Side-chain changes in a nanobody designed against a Paenibacillus DUF1871 protein

The target was a DUF1871 family protein, or possibly one domain of it, from an unclassified Paenibacillus.

Target sequence: MNISYDKVEDVINKWDPINLFPLFPPDEYKKEIDFIANFTKKSNDTKEIANYIYVIFTEHFGETVFDKDRDECLTIANSLLE

The site combined a largely hydrophobic loop from Pro17 to Pro25, helical residues including Glu28, Lys31, His60 and Phe61, and a second loop from Gly62 to Lys68. The binder was a 121-residue nanobody, numbered sequentially along its chain.

Starting design: QVQLVESGGGSVQAGGSLRLSCAASGYTDNILFMAWFRQAPGKGDERVAVIFIDSGNTNYADSVKGRFTISQDNAKNTVYLQMNSLKPEDTALYYCASRRRLAPGEYEYNWGQGTQVTVSS

Predicted complex (target, then binder):
């Protein structure tokens, strides 16, 4: 099953883990969404997707700014596959 | 609380350059980002550039990509906006904003008063 770009965008923007909205424009997470959407073309394993989400946000925002744990990333990965 | 003070605005002819500064002082712990916004007459606010403090990652509005560069000097708690190839449509009040995390789910929002940039033809 392929996860659509629109699904990834909806889930990530509603999650808003850096708390950017509504101050920032709605495409502020475009880089992260692009990477995640591309990864989900290669994997539909929930644990792999959760780890990728954790790594991408940690790298893009840093460990002190991105303060969500791997369990929360697993919840987000499950939402993508619903 | 964080205080934000902008400087470096002024008048310049189209094609020119300016460098804005935003100095942060006070309780600067747990700042998530520093960002530049602008408000032109008759228009809403536009996020021009952001830098995420921990990673150094940056984002820009499409209208300024390739012309503006945001950077930070953590030793001085200061961010800069280097503005090159200025156009009359860049004329605006430029102000910086930051957000500080106080506790999980609790944030402090801070804005500076702004510095005027005027670009003439």
């Amino acid at each position: 099953m392929n996860i659509s770009y629109d699904k990834v965008e909806d889930v990530i923007n509603k999650w808003d883990p850096i708390n950017l909205f509504p101050l920032f424009p709605p495409d502020e997470y475009k880089k992260e969404i692009d990477f995640i959407a591309n990864f989900t073309k290669k994997s539909n394993d929930t644990k792999e997707i959760a780890n990728y989400i954790y790594v991408i946000f940690t790298e893009h925002f840093g460990e002190t700014v991105f303060d969500k744990d791997r369990d929360e990333c697993l919840t987000i990965a499950n939402s993508l596959l619903e | 609380q964080v205080q934000l003070v902008e400087s470096g605005g002024g008048s310049v002819q189209a094609g020119g350059s300016l460098r804005l500064s935003c100095a942060a002082s006070g309780y600067t712990d747990n700042i998530l980002f520093m960002a530049w916004f602008r408000q032109a007459p008759g228009k809403g606010d536009e996020r021009v550039a952001v830098i995420f403090i921990d990673s150094g990652n940056t984002n820009y509005a499409d209208s300024v990509k390739g012309r503006f560069t945001i950077s930070q000097d953590n030793a001085k708690n200061t961010v800069y906006l280097q503005m090159n190839s200025l156009k009359p449509e860049d004329t605006a009040l430029y102000y910086c904003a930051s957000r500080r995390r106080l506790a999980p789910g609790e944030y402090e929002y801070n804005w500076g008063q702004g510095t005027q940039v005027t670009v003439s033809s």

All structures here were modeled, so every effect on binding should be read as a prediction. Each mutant was made from, and compared with, the best design so far, initially the starting design.

Mutant 1. Glutamate in place of Asp29 and tyrosine in place of Phe33 (CDR1), with histidine in place of Pro104 (CDR3), came out far behind in the prediction. Positions 29 and 104 had no steady target contact before or after. Tyr33 still lay against target Leu20 and Phe24, but the pose shifted, and framework Phe37 and Arg47 lost target Leu23 and Pro25, respectively. A hydroxyl may suit this hydrophobic patch poorly.

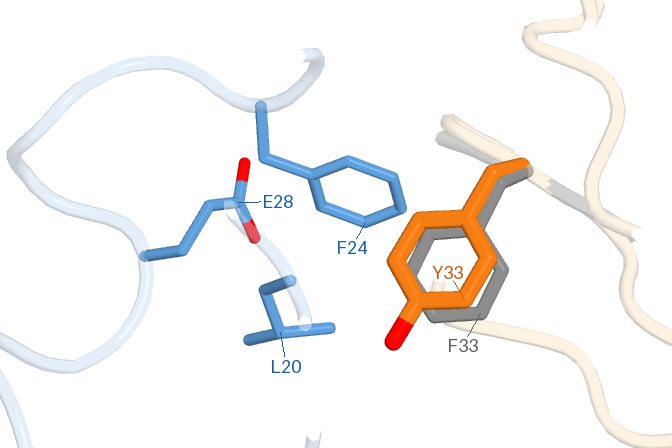
Tyrosine (orange) in place of Phe33 (gray) near target Leu20, Phe24 and Glu28 (blue), with the old binder laid onto the new pose. In every panel, a dashed line is a polar contact in that particular model; the description keeps to bonds found in a majority of the models.

Mutant 2. With valine in place of Leu32 (CDR1) and histidine in place of Asn59 (CDR2), the prediction fell far behind. The mutant could not be placed reliably on the target. Leu32 had rested against target Val65, which the shorter valine might struggle to reach, and Asn59 had hydrogen-bonded to target Glu28 and Lys31.

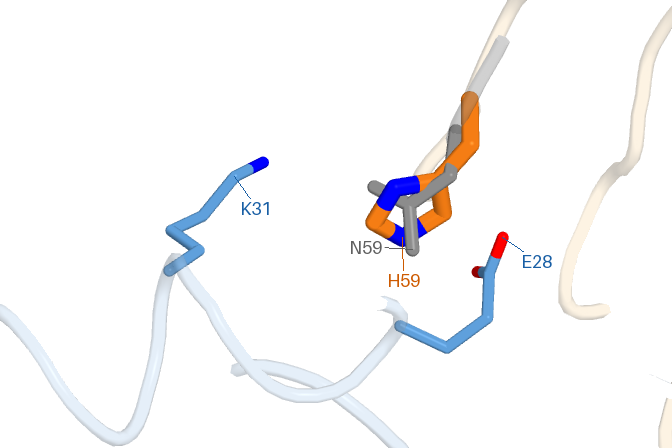
Histidine in place of Asn59, with target Glu28 and Lys31.

Mutant 3. Tyrosine in place of both Phe33 and Phe52 (CDR2), plus leucine in place of Tyr107 (CDR3), finished far behind. Tyr33 and Leu107 kept their predecessors' contacts, the latter with target Asn19. Tyr52 retained target Phe61 but traded Leu20 for a hydrogen bond to Glu28, possibly a poor exchange for hydrophobic burial.

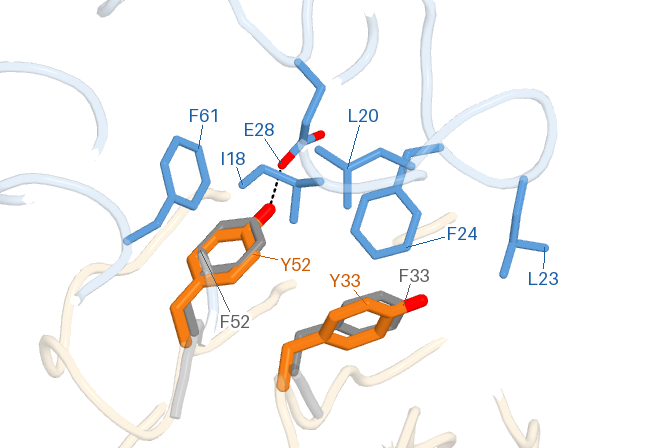
Tyrosines in place of Phe52 and Phe33, near target Leu20, Phe24, Glu28 and Phe61.

Mutant 4. Glycine in place of Asp54 (CDR2) and phenylalanine in place of Tyr109 (CDR3) came out behind. Asp54 had fitted against target Gly62 and Thr64, hydrogen-bonding to Thr64 and the backbone of Glu63 and Thr64, whereas glycine only grazed this loop. Phe109 settled against target Leu23, where tyrosine had merely brushed Asn19. Neither mutation's effect was isolated.

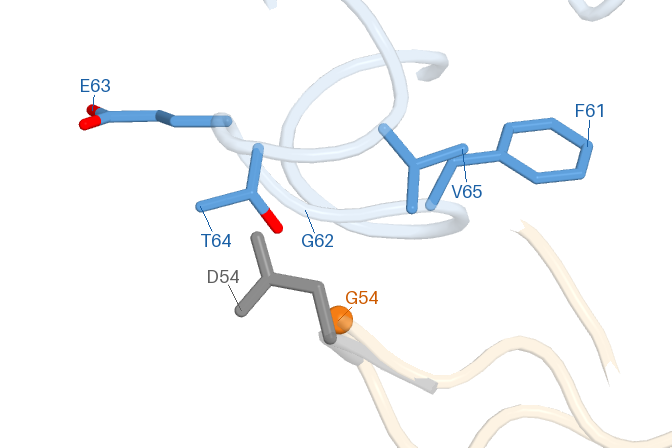
Glycine in place of Asp54, beside target Phe61 to Val65.

Mutant 5. Leucine in place of Phe52, histidine in place of Asn57 (CDR2) and asparagine in place of Tyr107 left the design far behind, without a dependable binding model. The mutations removed the rings that had met target Leu20, Phe61 and Asn19, along with the amide that had bonded to the backbone of target His60. Any of these losses could have mattered.

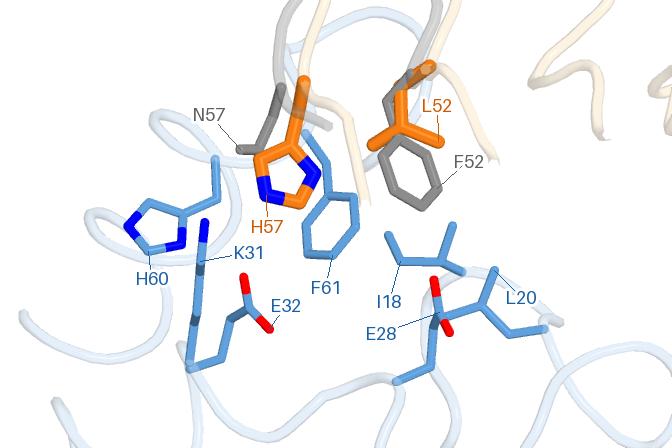
Leucine in place of Phe52 and histidine in place of Asn57, near target Leu20, His60 and Phe61.

Mutant 6. Aspartate in place of Ser55 (CDR2), together with tryptophan in place of Tyr109, was predicted to be far behind. Its position on the target was uncertain. Ser55 had bonded to the backbone of target His60 and touched Phe61. A carboxylate beside a backbone carbonyl and an aromatic ring could be costly, as could the added bulk at 109.

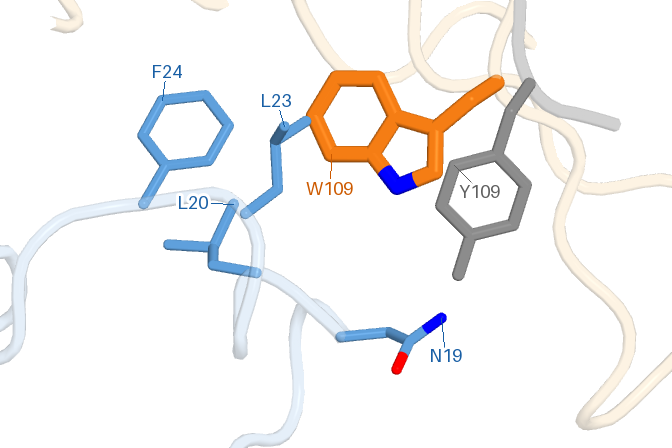
Tryptophan in place of Tyr109, laid onto the earlier design's pose near target Asn19 and Leu23.

Mutant 7. Three CDR2 mutations, glutamate in place of Asp54, proline in place of Ser55 and glycine in place of Asn59, came out far behind. No trustworthy pose emerged. All three original residues had hydrogen-bonded to the target, and proline and glycine lack polar side chains. Proline may also have distorted the loop.

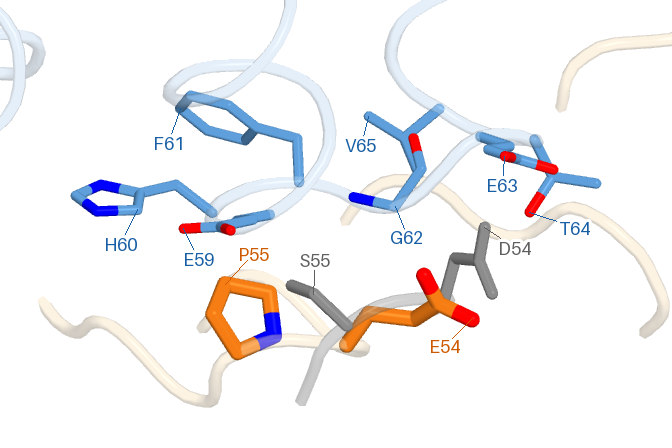
Glutamate in place of Asp54 and proline in place of Ser55, along target Glu59 to Val65.

Mutant 8. Leucine in place of Ala35 (CDR1), tyrosine in place of Asn57 and leucine in place of Tyr107 put the mutant far behind. It had no reliable placement. Ala35 had just reached target Phe24 and Asn57 had bonded to the target's His60 backbone, so larger residues may have crowded either spot.

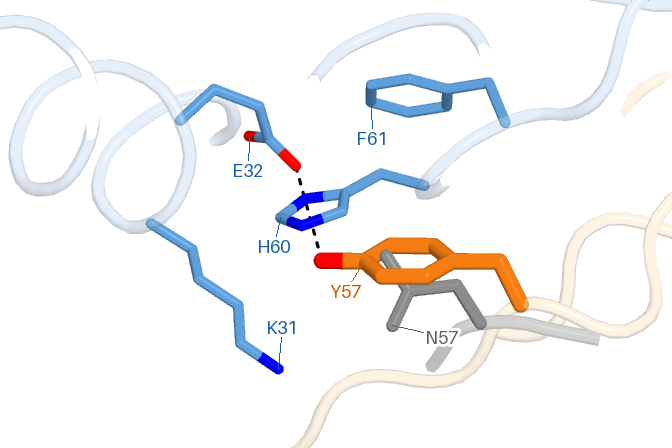
Tyrosine in place of Asn57, near target Lys31, His60 and Phe61.

Mutant 9. Glycine in place of Asp54, isoleucine in place of Tyr107 and glutamate in place of Tyr109 came out ahead in the prediction, and all were carried forward. Gly54 again gave up the aspartate's hydrogen bonds, Ile107 kept target Asn19, and Glu109 only skimmed target Leu23. Elsewhere, binder Phe33 gained Leu23, Ser55 formed a backbone-to-backbone bond with Phe61, and CDR3 Arg99 bonded to the Phe21 backbone. Arg47 lost target Pro25, and CDR3 Arg101 lost the target's Thr64 backbone. Since mutant 4 also carried Gly54, the difference presumably arose at 107, 109 or both.

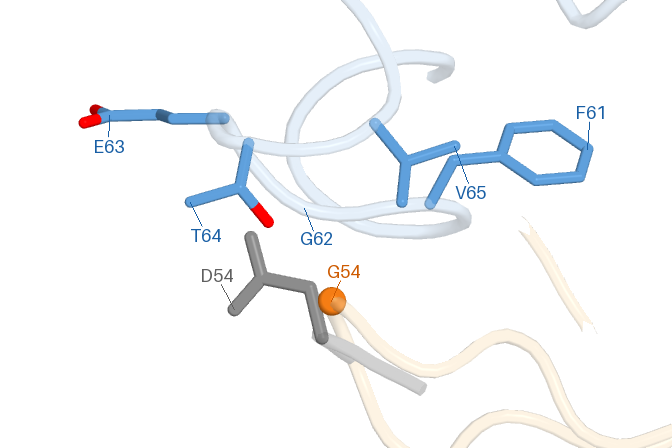
Glycine in place of Asp54, facing target Phe61 to Val65.

Mutant 10. Valine in place of Leu32 and leucine in place of Phe52 trailed the new best design so far by a wide margin. The predicted pose was unreliable. Leu32 had covered target Val65, and Phe52 had by then spanned target Ile18, Leu20 and Phe61. Smaller side chains may have left these surfaces underfilled.

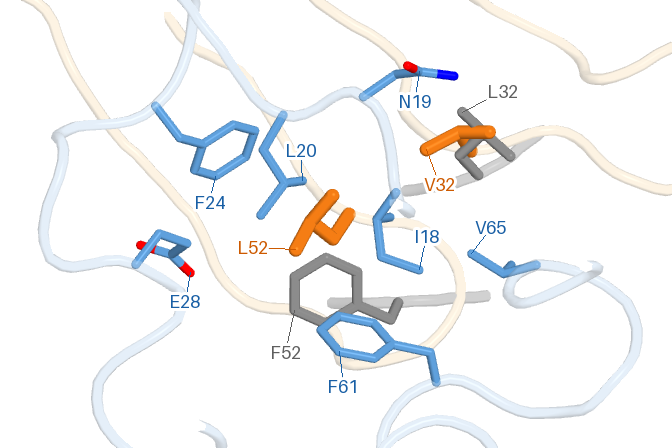
Leucine in place of Phe52 and valine in place of Leu32, near target Ile18, Leu20, Phe61 and Val65.

Mutant 11. Threonine in place of Ala35, proline in place of Arg101 and glutamine in place of Ile107 ended far behind. Proline abolished the salt bridge to target Asp67 and the bond to the Val65 backbone, while Gln107 drew back from target Asn19. Thr35 met target Phe24 more closely and Arg47 regained Pro25, but binder Phe33, Phe37 and Phe52 lost Leu23, Phe24 and Leu20, respectively. Both charge pairing and hydrophobic fit appeared to suffer.

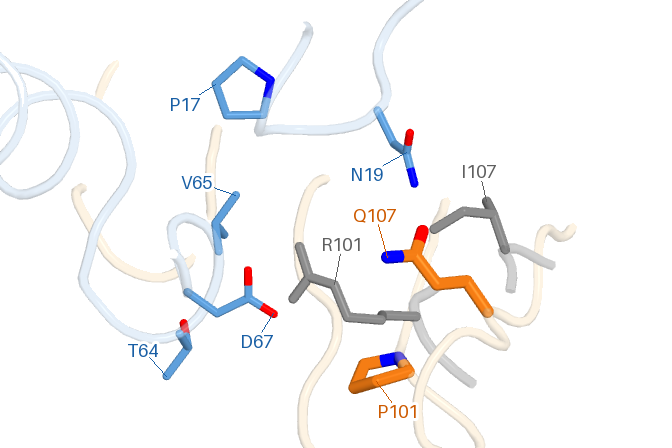
Proline in place of Arg101 and glutamine in place of Ile107, near target Asn19, Val65 and Asp67.

Mutant 12. Tyrosine in place of Phe33, aspartate in place of Gly54 and tyrosine in place of Glu109 came out far behind, with no credible pose. The last two restored starting residues where contact had been light. Phe33 had lain against target Leu20, Leu23 and Phe24, and this further setback with tyrosine suggested, without proving, that the patch disfavored a hydroxyl.

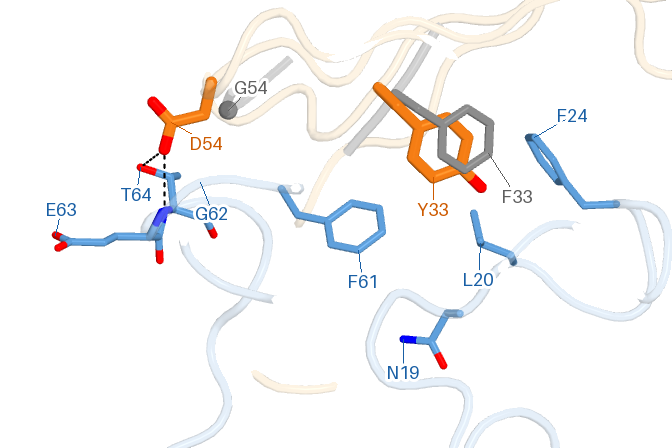
Tyrosine in place of Phe33 and aspartate in place of Gly54, near target Leu20, Phe24 and Thr64.

Mutant 13. The prediction placed serine in place of Leu32, isoleucine in place of Ser55 and serine in place of Asn59 far behind. Ser32 scarcely reached target Val65. Ile55 leaned on target His60 and Phe61 without the serine's hydrogen bonds, and Ser59 held target Glu28 but not Lys31. Although Arg101 regained the Thr64 backbone, Phe33 lost Leu20 and Leu23, and Arg99 lost Phe21, suggesting a looser hold on the target's hydrophobic loop.

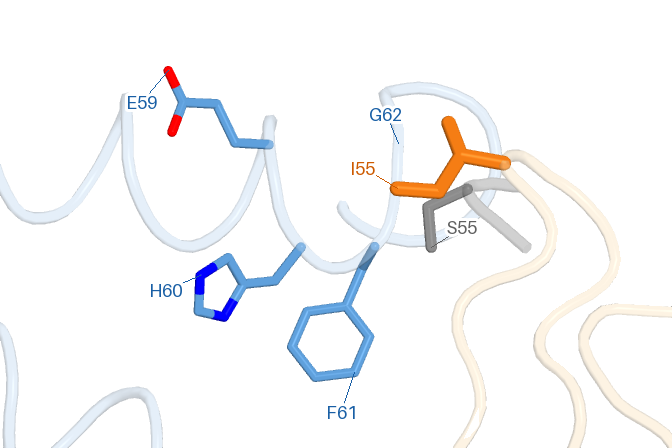
Isoleucine in place of Ser55, beside target His60 and Phe61.

Mutant 14. Serine in place of Gly56 (CDR2) and lysine in place of Pro104 moved the design ahead, and both were kept. Neither position contacted the target steadily before or after. The one new feature, binder Arg101 approaching the like-charged target Lys68, would ordinarily be unfavorable, so the contacts did not explain the gain.

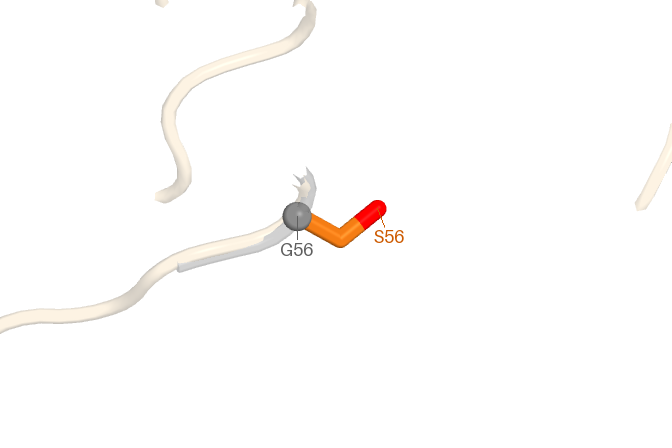
Serine in place of Gly56, with no target residue close enough to be drawn.

Mutant 15. With aspartate in place of Arg99 and valine in place of Ile107, the mutant dropped far behind. Arg99 had bonded to the backbone of target Asn19 and Phe21 and lain along Leu23. Aspartate, short and unable to donate to backbone carbonyls, only brushed Asn19. Val107 kept target Asn19, which made position 99 the likelier cause, though Phe52 also lost target Ile18.

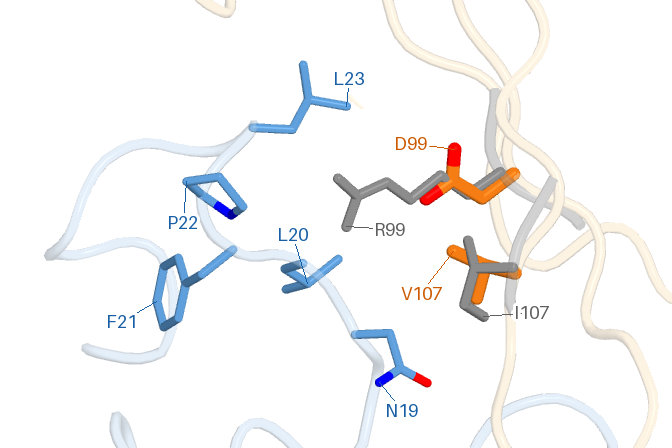
Aspartate in place of Arg99 and valine in place of Ile107, beside target Asn19 to Leu23.

Mutant 16. Leucine in place of Phe33, leucine in place of Val50 (CDR2) and isoleucine in place of Phe52 came out far behind. The complex could not be modeled with confidence. The original residues had together covered target Ile18, Leu20, Leu23, Phe24 and Phe61. As the replacements were all nonpolar, shape or aromatic character probably mattered as well as hydrophobicity.

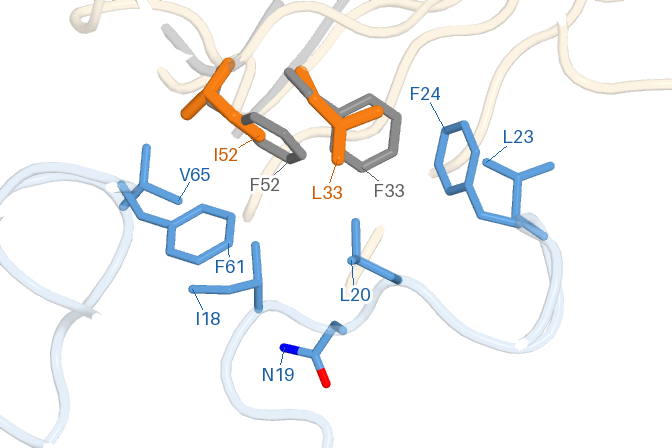
Isoleucine in place of Phe52 and leucine in place of Phe33, near target Leu20, Phe24 and Phe61.

Mutant 17. Valine in place of Ile31 (CDR1), threonine in place of Ile53 (CDR2) and glycine in place of Ala103 (CDR3) came out ahead and became the best design so far. Val31 grazed target Val65 as isoleucine had, Thr53 newly brushed it, and position 103 stayed clear of the target. These marginal contacts offered little explanation.

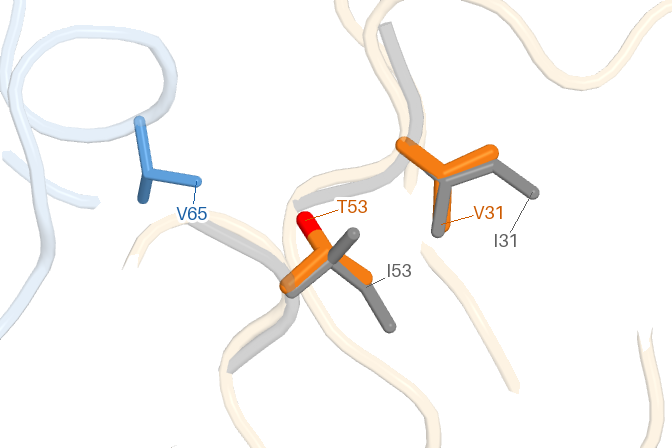
Valine in place of Ile31 and threonine in place of Ile53, with target Val65.

Mutant 18. Tyrosine in place of Leu32, asparagine in place of Val50 and glutamine in place of Arg99 fell far behind in the prediction. No dependable pose was found. Polar groups replaced the hydrocarbon that had met target Val65 and Phe24, and glutamine may have been too short for the arginine's bonds to the target's Asn19 and Phe21 backbone.

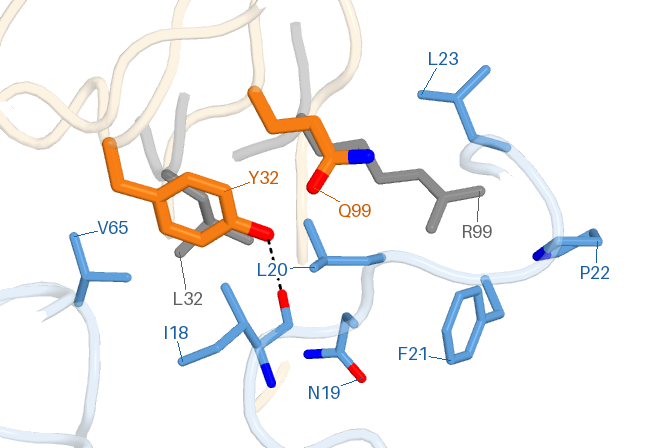
Glutamine in place of Arg99 and tyrosine in place of Leu32, near target Asn19, Phe21 and Val65.

Mutant 19. Leucine in place of Ser55 and histidine in place of Asn59 came out about level and were not adopted. Leu55 exchanged the bond to the target's His60 backbone for nonpolar contact across His60, Phe61 and Gly62. His59 bonded to target Glu28, but both it and the binder's Thr58 backbone lost Lys31. The added packing may have offset the lost bonds. Histidine's tolerance here pointed toward Val32 as the problem in mutant 2, although the backgrounds differed.

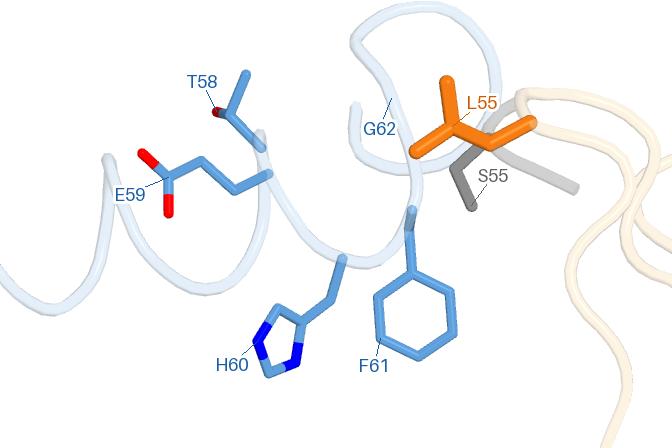
Leucine in place of Ser55, beside target His60, Phe61 and Gly62.

The overall best was mutant 17, which combined its own mutations with those of mutants 9 and 14. It came out far ahead of the starting design in the prediction, with a confidently modeled interface.

Final design: QVQLVESGGGSVQAGGSLRLSCAASGYTDNVLFMAWFRQAPGKGDERVAVIFTGSSNTNYADSVKGRFTISQDNAKNTVYLQMNSLKPEDTALYYCASRRRLGKGEIEENWGQGTQVTVSS

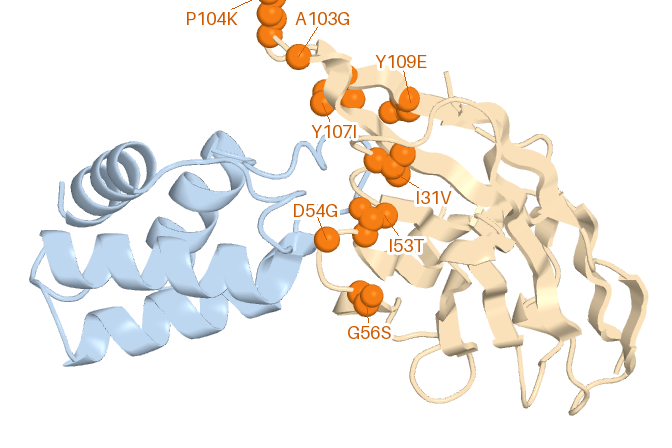
The final complex, with the target pale blue, the binder pale orange and side chains that differ from the start as orange spheres.

The predictions favored a hydrophobic center on the binder: phenylalanines at 33 and 52, supported by Val50 and framework Phe37 and Trp111, covering target Ile18, Leu20, Leu23, Phe24 and Phe61, with Leu32 against Val65. Around it they favored long, positive side chains, with Arg99 reaching the target's Asn19 and Phe21 backbone, Arg101 pairing with Asp67 and Arg47 with Glu28. Small polar residues at binder positions 55, 57 and 59 served the target's His60 backbone, Glu28 and Lys31, although leucine at 55 with histidine at 59 did about as well.

The predicted gains came from grouped mutations at or beyond the rim, including Gly54, Ile107 and Glu109, while the center stayed intact. Because no mutation was tested alone, the warnings are provisional. The predictions favored avoiding tyrosine or aliphatic residues at 33 and 52, replacements for Leu32 or Val50, added bulk at 35 or 57, and removal of Arg99 or Arg101.